Student: The target is an RNA polymerase sigma-70 region 2 domain-containing protein from Sphingomonadaceae.

Target sequence: MPAQSAQSALPPLPHLPQRLEVTARRFAAMPREDAESAIDLQVAVAIREWRVSDATFWQRVKFRSRMIRTATSHRSSTARKE

Starting minibinder: DPKYVYYAVIFLFNLGFLIVYIKRGGKVPSFLKKIIKEVIKAIKEDGDPDKVGKKVVEKFKKLSDEQLKEVKKVADKAEDEYAKLMAEELAQ

Folding the sequences together gives this model.
Amino acid sequence: MPAQSAQSALPPLPHLPQRLEVTARRFAAMPREDAESAIDLQVAVAIREWRVSDATFWQRVKFRSRMIRTATSHRSSTARKE
Amino acid sequence: DPKYVYYAVIFLFNLGFLIVYIKRGGKVPSFLKKIIKEVIKAIKEDGDPDKVGKKVVEKFKKLSDEQLKEVKKVADKAEDEYAKLMAEELAQ
């Protein structure tokens, strides 16, 4: 396994394809706005080319990157609230 | 028209997140709640993905561009809220 799992507070989910997980972790390491704009563009391009499975892949990348980013944010924040 | 297919694909991918969002008290525009209910009913009657997809596209053709943008906005919010729940649950 790549060392990307050390960058996240979450273990990889079982049954996620390795390609999906690796891609999601790369995007989670980018600024959120840039990452999600790039992913949204890939979904739009995939739909324009009638590649629905590719669009689904990119949407899964987006969701997983949000999970990773949220988990990392929780662990980075020592100020729980207030 | 790829515009409507784009929004339909986003909607269908996020349908589960939207249902959870509504159950947890999330605010969803009434036009979108109506579409969600109709699509759930269609899935229960005949779960053929192609038929359901075509029905969603036809419903979205009746929406304004502003309403379509709202679909994506609400779906993104629902997805983000669900991602928070999942991340919190796995961290325990």

Tutor: All structures and outcomes here are computed predictions, not laboratory measurements.

Student: The first step is V5M+F13S. Binder V5 rests against target I47 and W50, and binder F13 against target Q59 and R60. Where does predicted binding stand relative to the start?

Tutor: Behind it, with no reliable placement on the target. Losing the aromatic ring may cost packing, but either mutation could be responsible.

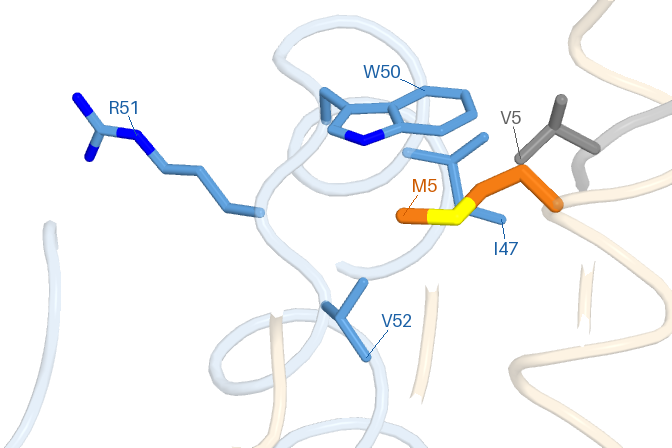
V5M, with the old side chain gray, the new one orange, and target I47, W50, R51 and V52 blue. Dashes in these pictures mark polar contacts in a single prediction; only those that persist from model to model count as bonds in the text.

Student: Binder Y6 lies against target V43, A44 and I47. Is Y6F predicted to be favourable or unfavourable?

Tutor: Strongly unfavourable. Only a hydroxyl goes, and the resulting complex is too uncertain to explain the drop.

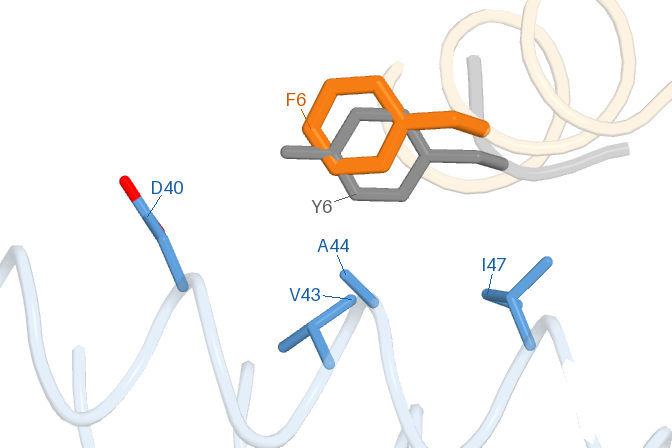
Y6F beside target D40, V43, A44 and I47.

Student: Binder K72 pairs with target D40, binder E79 contacts target F63 and R66, and binder A87 meets target T70 and A71. Does K72E+E79F+A87E weaken the modelled interaction?

Tutor: Yes, greatly, leaving no dependable pose. Lost salt bridges may contribute, though the mutations cannot be separated.

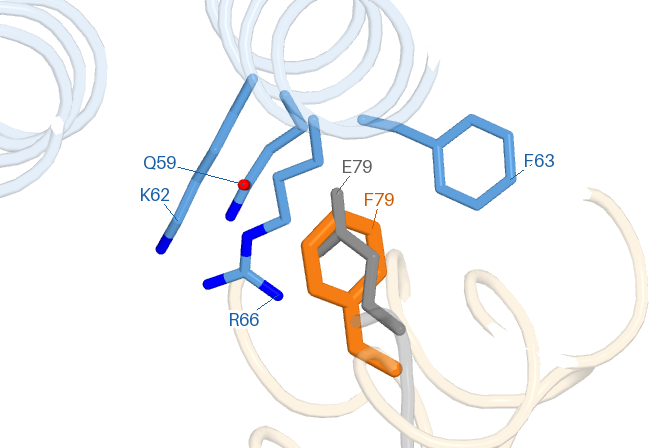
E79F beside target Q59, K62, F63 and R66.

Student: Binder E79 forms a salt bridge with target R66 and a hydrogen bond to target F63's backbone. With E79Q, is predicted binding increased, decreased or unchanged?

Tutor: Greatly increased, so this becomes the parent sequence. Glutamine sits against both residues and hydrogen-bonds to R66. A neutral side chain may be easier to bury beside F63's ring.

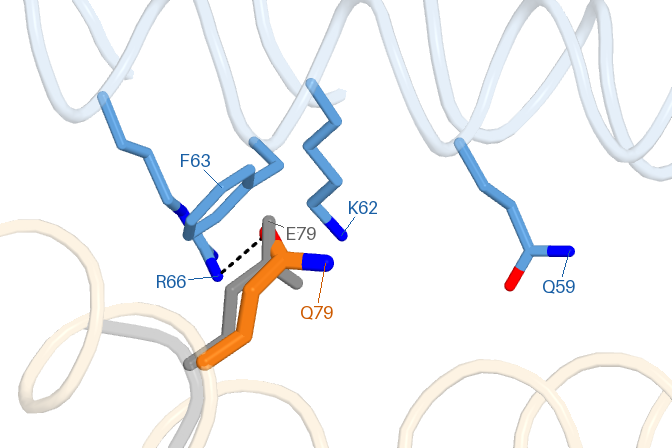
E79Q beside target Q59, K62, F63 and R66.

Student: Binder D46, in a loop, has no lasting target contact. Would D46E be expected to bind any differently?

Tutor: No, essentially the same. Glutamate makes no stable contact either, so D46 stays.

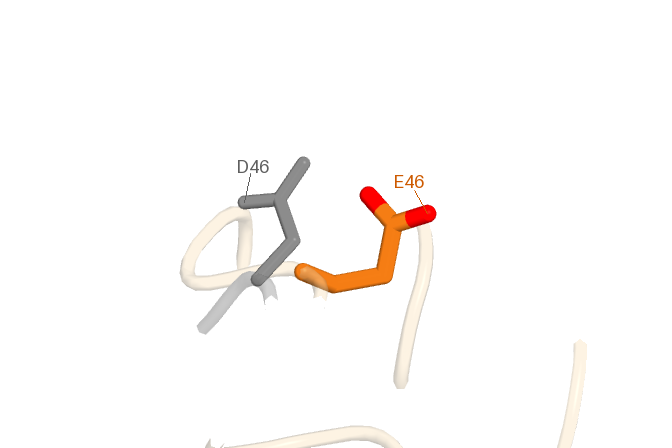
D46E, with the old binder overlaid on the new pose and no target residue nearby.

Student: Binder A83, in helix 4, nestles against target F63, R66 and M67. Where does A83G stand in predicted binding?

Tutor: Far behind the parent sequence. Glycine only grazes the target, and binder D80 loses its packing against target R66. Alanine's methyl probably fills space and steadies the helix.

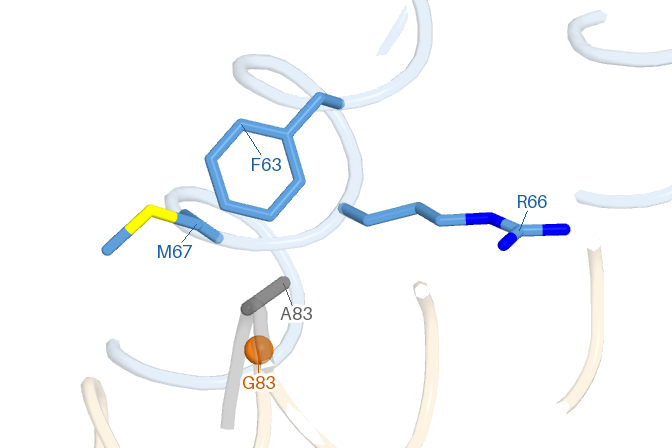
A83G beside target F63, R66 and M67.

Student: Binder F13, in helix 1, now touches target T56, Q59 and R60. Is F13W favourable or unfavourable in the prediction?

Tutor: Strongly unfavourable. Tryptophan touches the same residues, so the contacts don't explain it; perhaps the larger ring fits poorly.

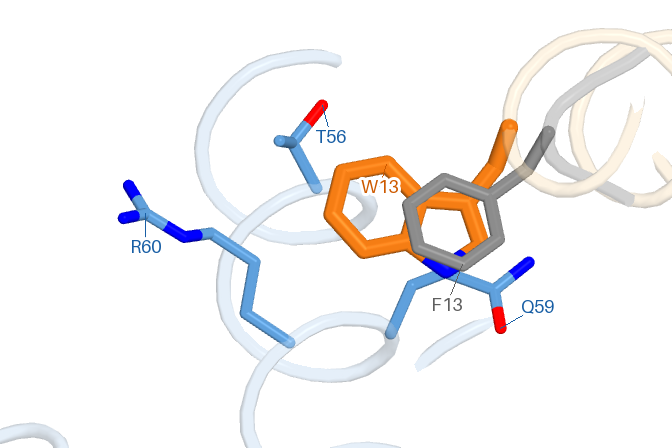
F13W beside target T56, Q59 and R60.

Student: Binder D1 has no steady partner, while binder Y82 leans on target F63. Does D1S+Y82M weaken the predicted interaction?

Tutor: No, it tightens, and both mutations join the parent sequence. Serine brushes target W50, binder M82 and M86 both meet target F63, and binder N14 and Q79 gain hydrogen bonds to target Q59. Flexible methionine may let the helices settle, but neither mutation is tested alone.

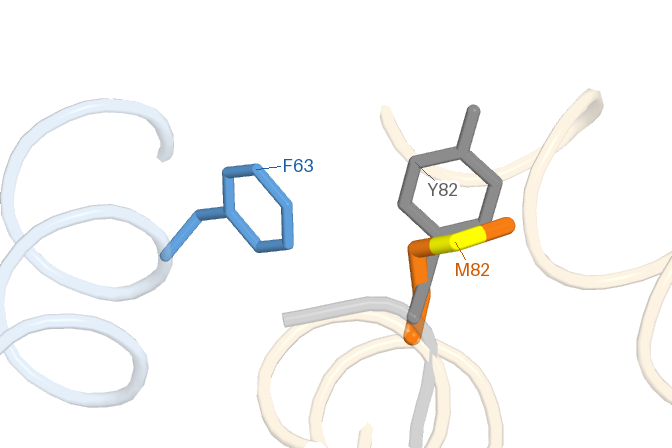
Y82M beside target F63.

Student: Binder K72 bridges to target D40 but sits near positively charged target K62. How would you classify K72M's effect on predicted binding?

Tutor: About unchanged, so K72 stays. Methionine has no lasting contact; elsewhere, the hydrogen bonds to target Q59 give way to packing by binder I10. Losing attraction and repulsion together may roughly cancel.

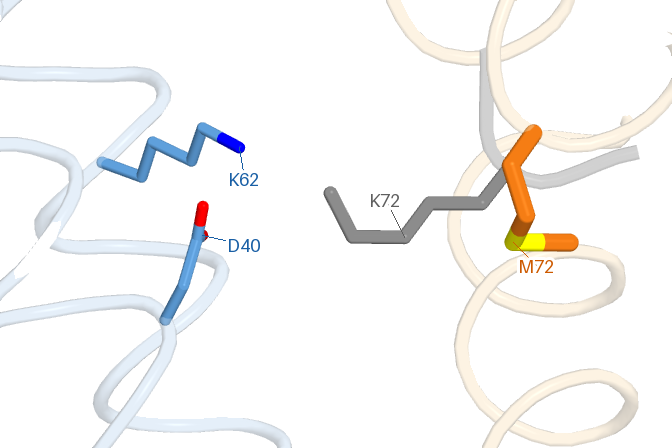
K72M beside target D40 and K62.

Student: Binder V9 touches target I47, binder A75 has no regular contact, and binder E88 touches target H74. Would V9F+A75S+E88H bind any differently?

Tutor: Yes, more strongly in the prediction, and all three carry forward. Phenylalanine spans target V43, I47, A55, T56 and Q59, histidine adds a hydrogen bond to target H74, and serine finds no partner. Fuller packing at position 9 plausibly helps, though its share is unknown.

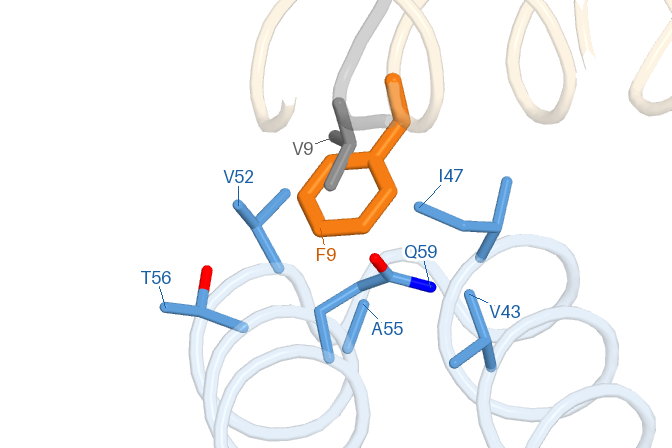
V9F beside target V43, I47, V52, A55, T56 and Q59.

Student: Salt bridges link binder D76 to target K62, and binder D80 to target R32 and R66. Where does D76L+D80V stand in modelled binding?

Tutor: Far behind the parent sequence, with no trustworthy pose. Hydrocarbon side chains cannot pair with that basic patch, which is the likely cost.

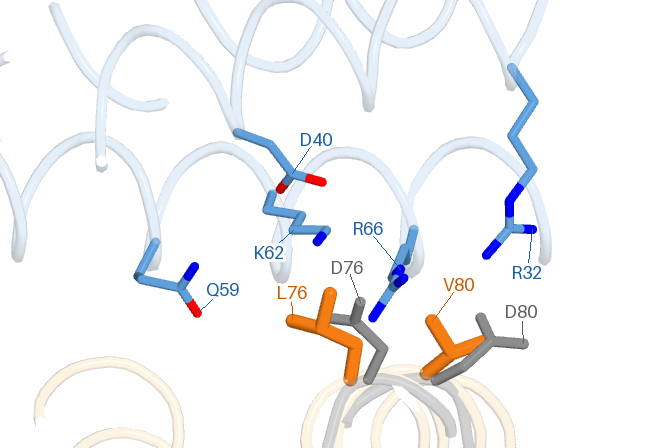
D76L+D80V overlaid on the earlier pose, with target R32, D40, Q59, K62 and R66.

Student: Binder Q79 hydrogen-bonds to target Q59 and R66 and rests on target F63. Is Q79M predicted to be favourable or unfavourable?

Tutor: Neither; it looks neutral, and Q79 stays. Methionine lies against target K62, F63 and R66. This suggests glutamine's earlier gain owes more to shedding charge than to its hydrogen bonds.

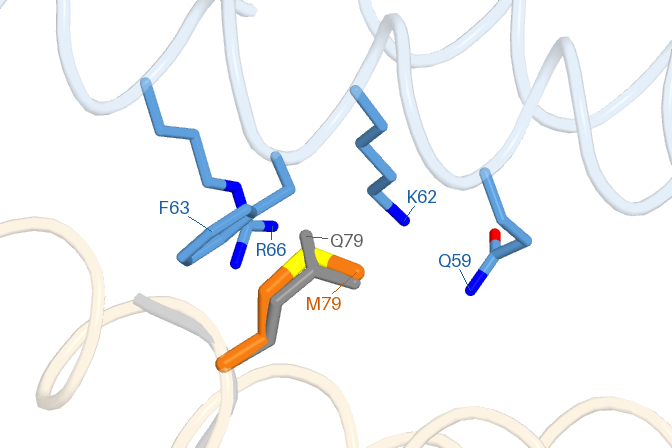
Q79M beside target Q59, K62, F63 and R66.

Student: Binder F13 covers target Q59 and R60, and binder D80 pairs with target R32 and R66. Does F13N+D80W weaken the computed interaction?

Tutor: Yes, it does. Asparagine keeps only Q59, and tryptophan touches R66 without the salt bridges. Either loss could account for it.

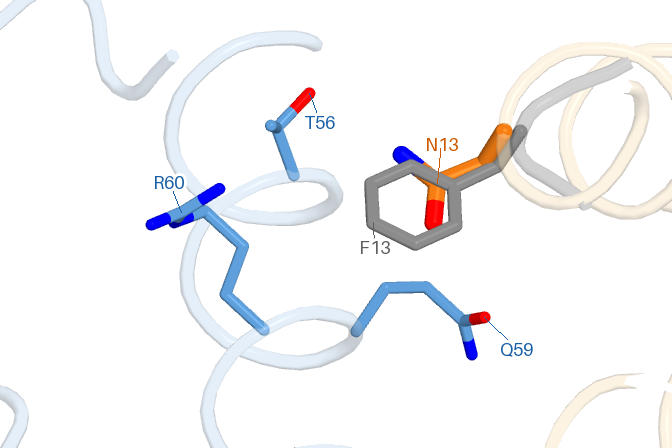
F13N beside target T56, Q59 and R60.

Student: Binder F9 fills the patch around target I47, binder F13 meets target Q59 and R60, and binder H88 hydrogen-bonds to target H74. With F9L+F13D+H88E, is predicted binding increased, decreased or unchanged?

Tutor: Sharply decreased. Leucine reaches only target I47 and V52, aspartate hydrogen-bonds to target T56 but leaves R60, and glutamate touches H74 without the hydrogen bond. Losing both phenylalanines probably matters, though no mutation is isolated.

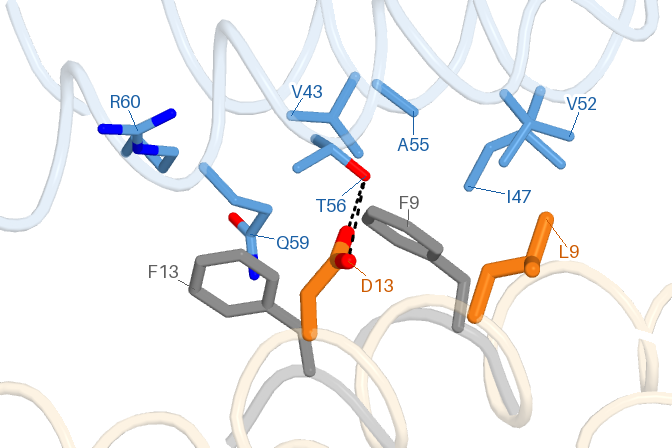
F9L+F13D beside target V43, I47, V52, A55, T56, Q59 and R60.

Student: Binder H88 both rests on and hydrogen-bonds to target H74. Would H88F be expected to bind any differently?

Tutor: No, much the same, and H88 stays. Phenylalanine keeps the packing, suggesting the hydrogen bond is dispensable.

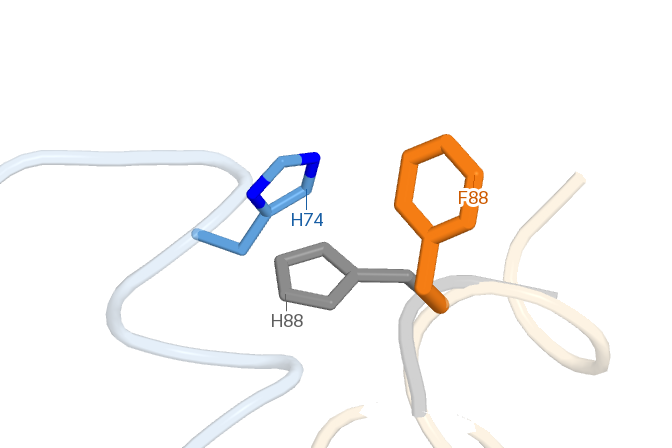
H88F beside target H74, with the old binder overlaid on the new pose.

Student: Binder Y6 still contacts target V43, A44 and I47. Where does Y6F stand against the current parent sequence?

Tutor: Level in predicted binding, so Y6 stays. Phenylalanine keeps V43 and A44, and binder N14 regains its hydrogen bond to target Q59. The same mutation is very costly in the starting design; perhaps the interface now has enough support elsewhere.

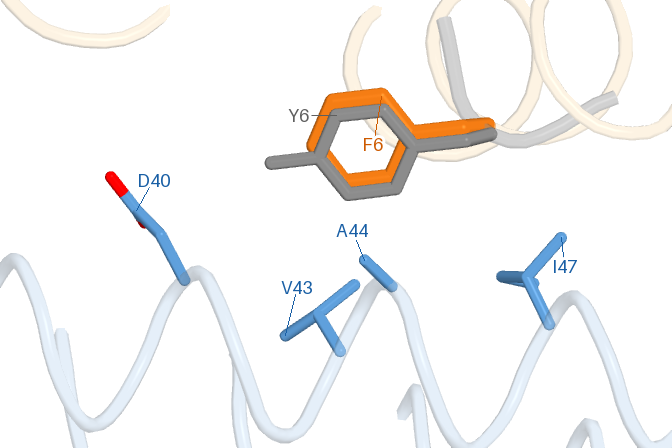
Y6F beside target D40, V43, A44 and I47.

Student: Binder F9 occupies the target's I47 patch, binder Q79 contacts target Q59, F63 and R66, and binder K84 skims target T70. Is F9W+Q79L+K84S predicted to be favourable or unfavourable?

Tutor: Strongly unfavourable. Tryptophan and serine keep the same partners, but leucine lacks glutamine's hydrogen bonds, and binder I10 and F13 lose target Q59 and R60 respectively. Since methionine is tolerated at 79, crowding by tryptophan is plausible, though unproven.

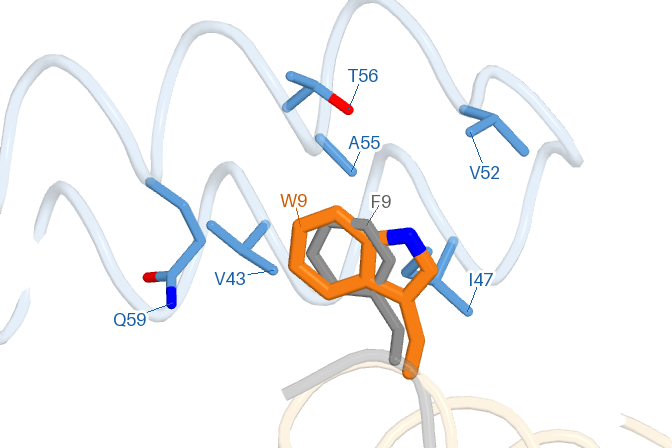
F9W beside target V43, I47, V52, A55, T56 and Q59.

Student: Which design is best overall?

Tutor: The one carrying D1S+V9F+A75S+E79Q+Y82M+E88H. Its interface is confidently modelled, and its predicted binding is far better than the start's.

Final sequence: SPKYVYYAFIFLFNLGFLIVYIKRGGKVPSFLKKIIKEVIKAIKEDGDPDKVGKKVVEKFKKLSDEQLKEVKKVSDKAQDEMAKLMAHELAQ

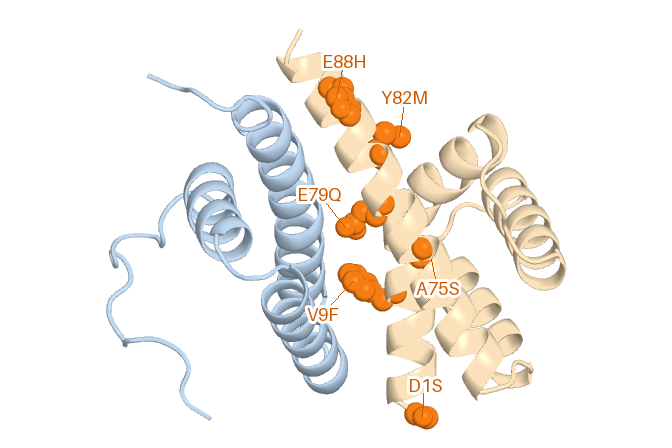
The final complex, with the target pale blue, the binder pale orange and the mutated side chains as orange spheres.

Student: What does this target want from a binder?

Tutor: On binder helix 1, the predictions favor aromatic rings: Y6 and F9 against the hydrophobic patch around target V43 and I47, F13 across target Q59 and R60, and F17 on target F63.

On helix 4, they favor an uncharged glutamine or methionine at 79 and alanine at 83, with M82 and M86 completing the packing around target F63 and M67. Acids at binder 76 and 80 suit target K62, R32 and R66. Binder 72 and 88 look more forgiving.

They argue against glycine at 83, tryptophan at 13, and making both acids hydrophobic. Small polar residues at 13, and leucine or tryptophan at 9, also look risky, though they appear only alongside other mutations. Whether position 6 can spare its hydroxyl depends on the rest of the binder.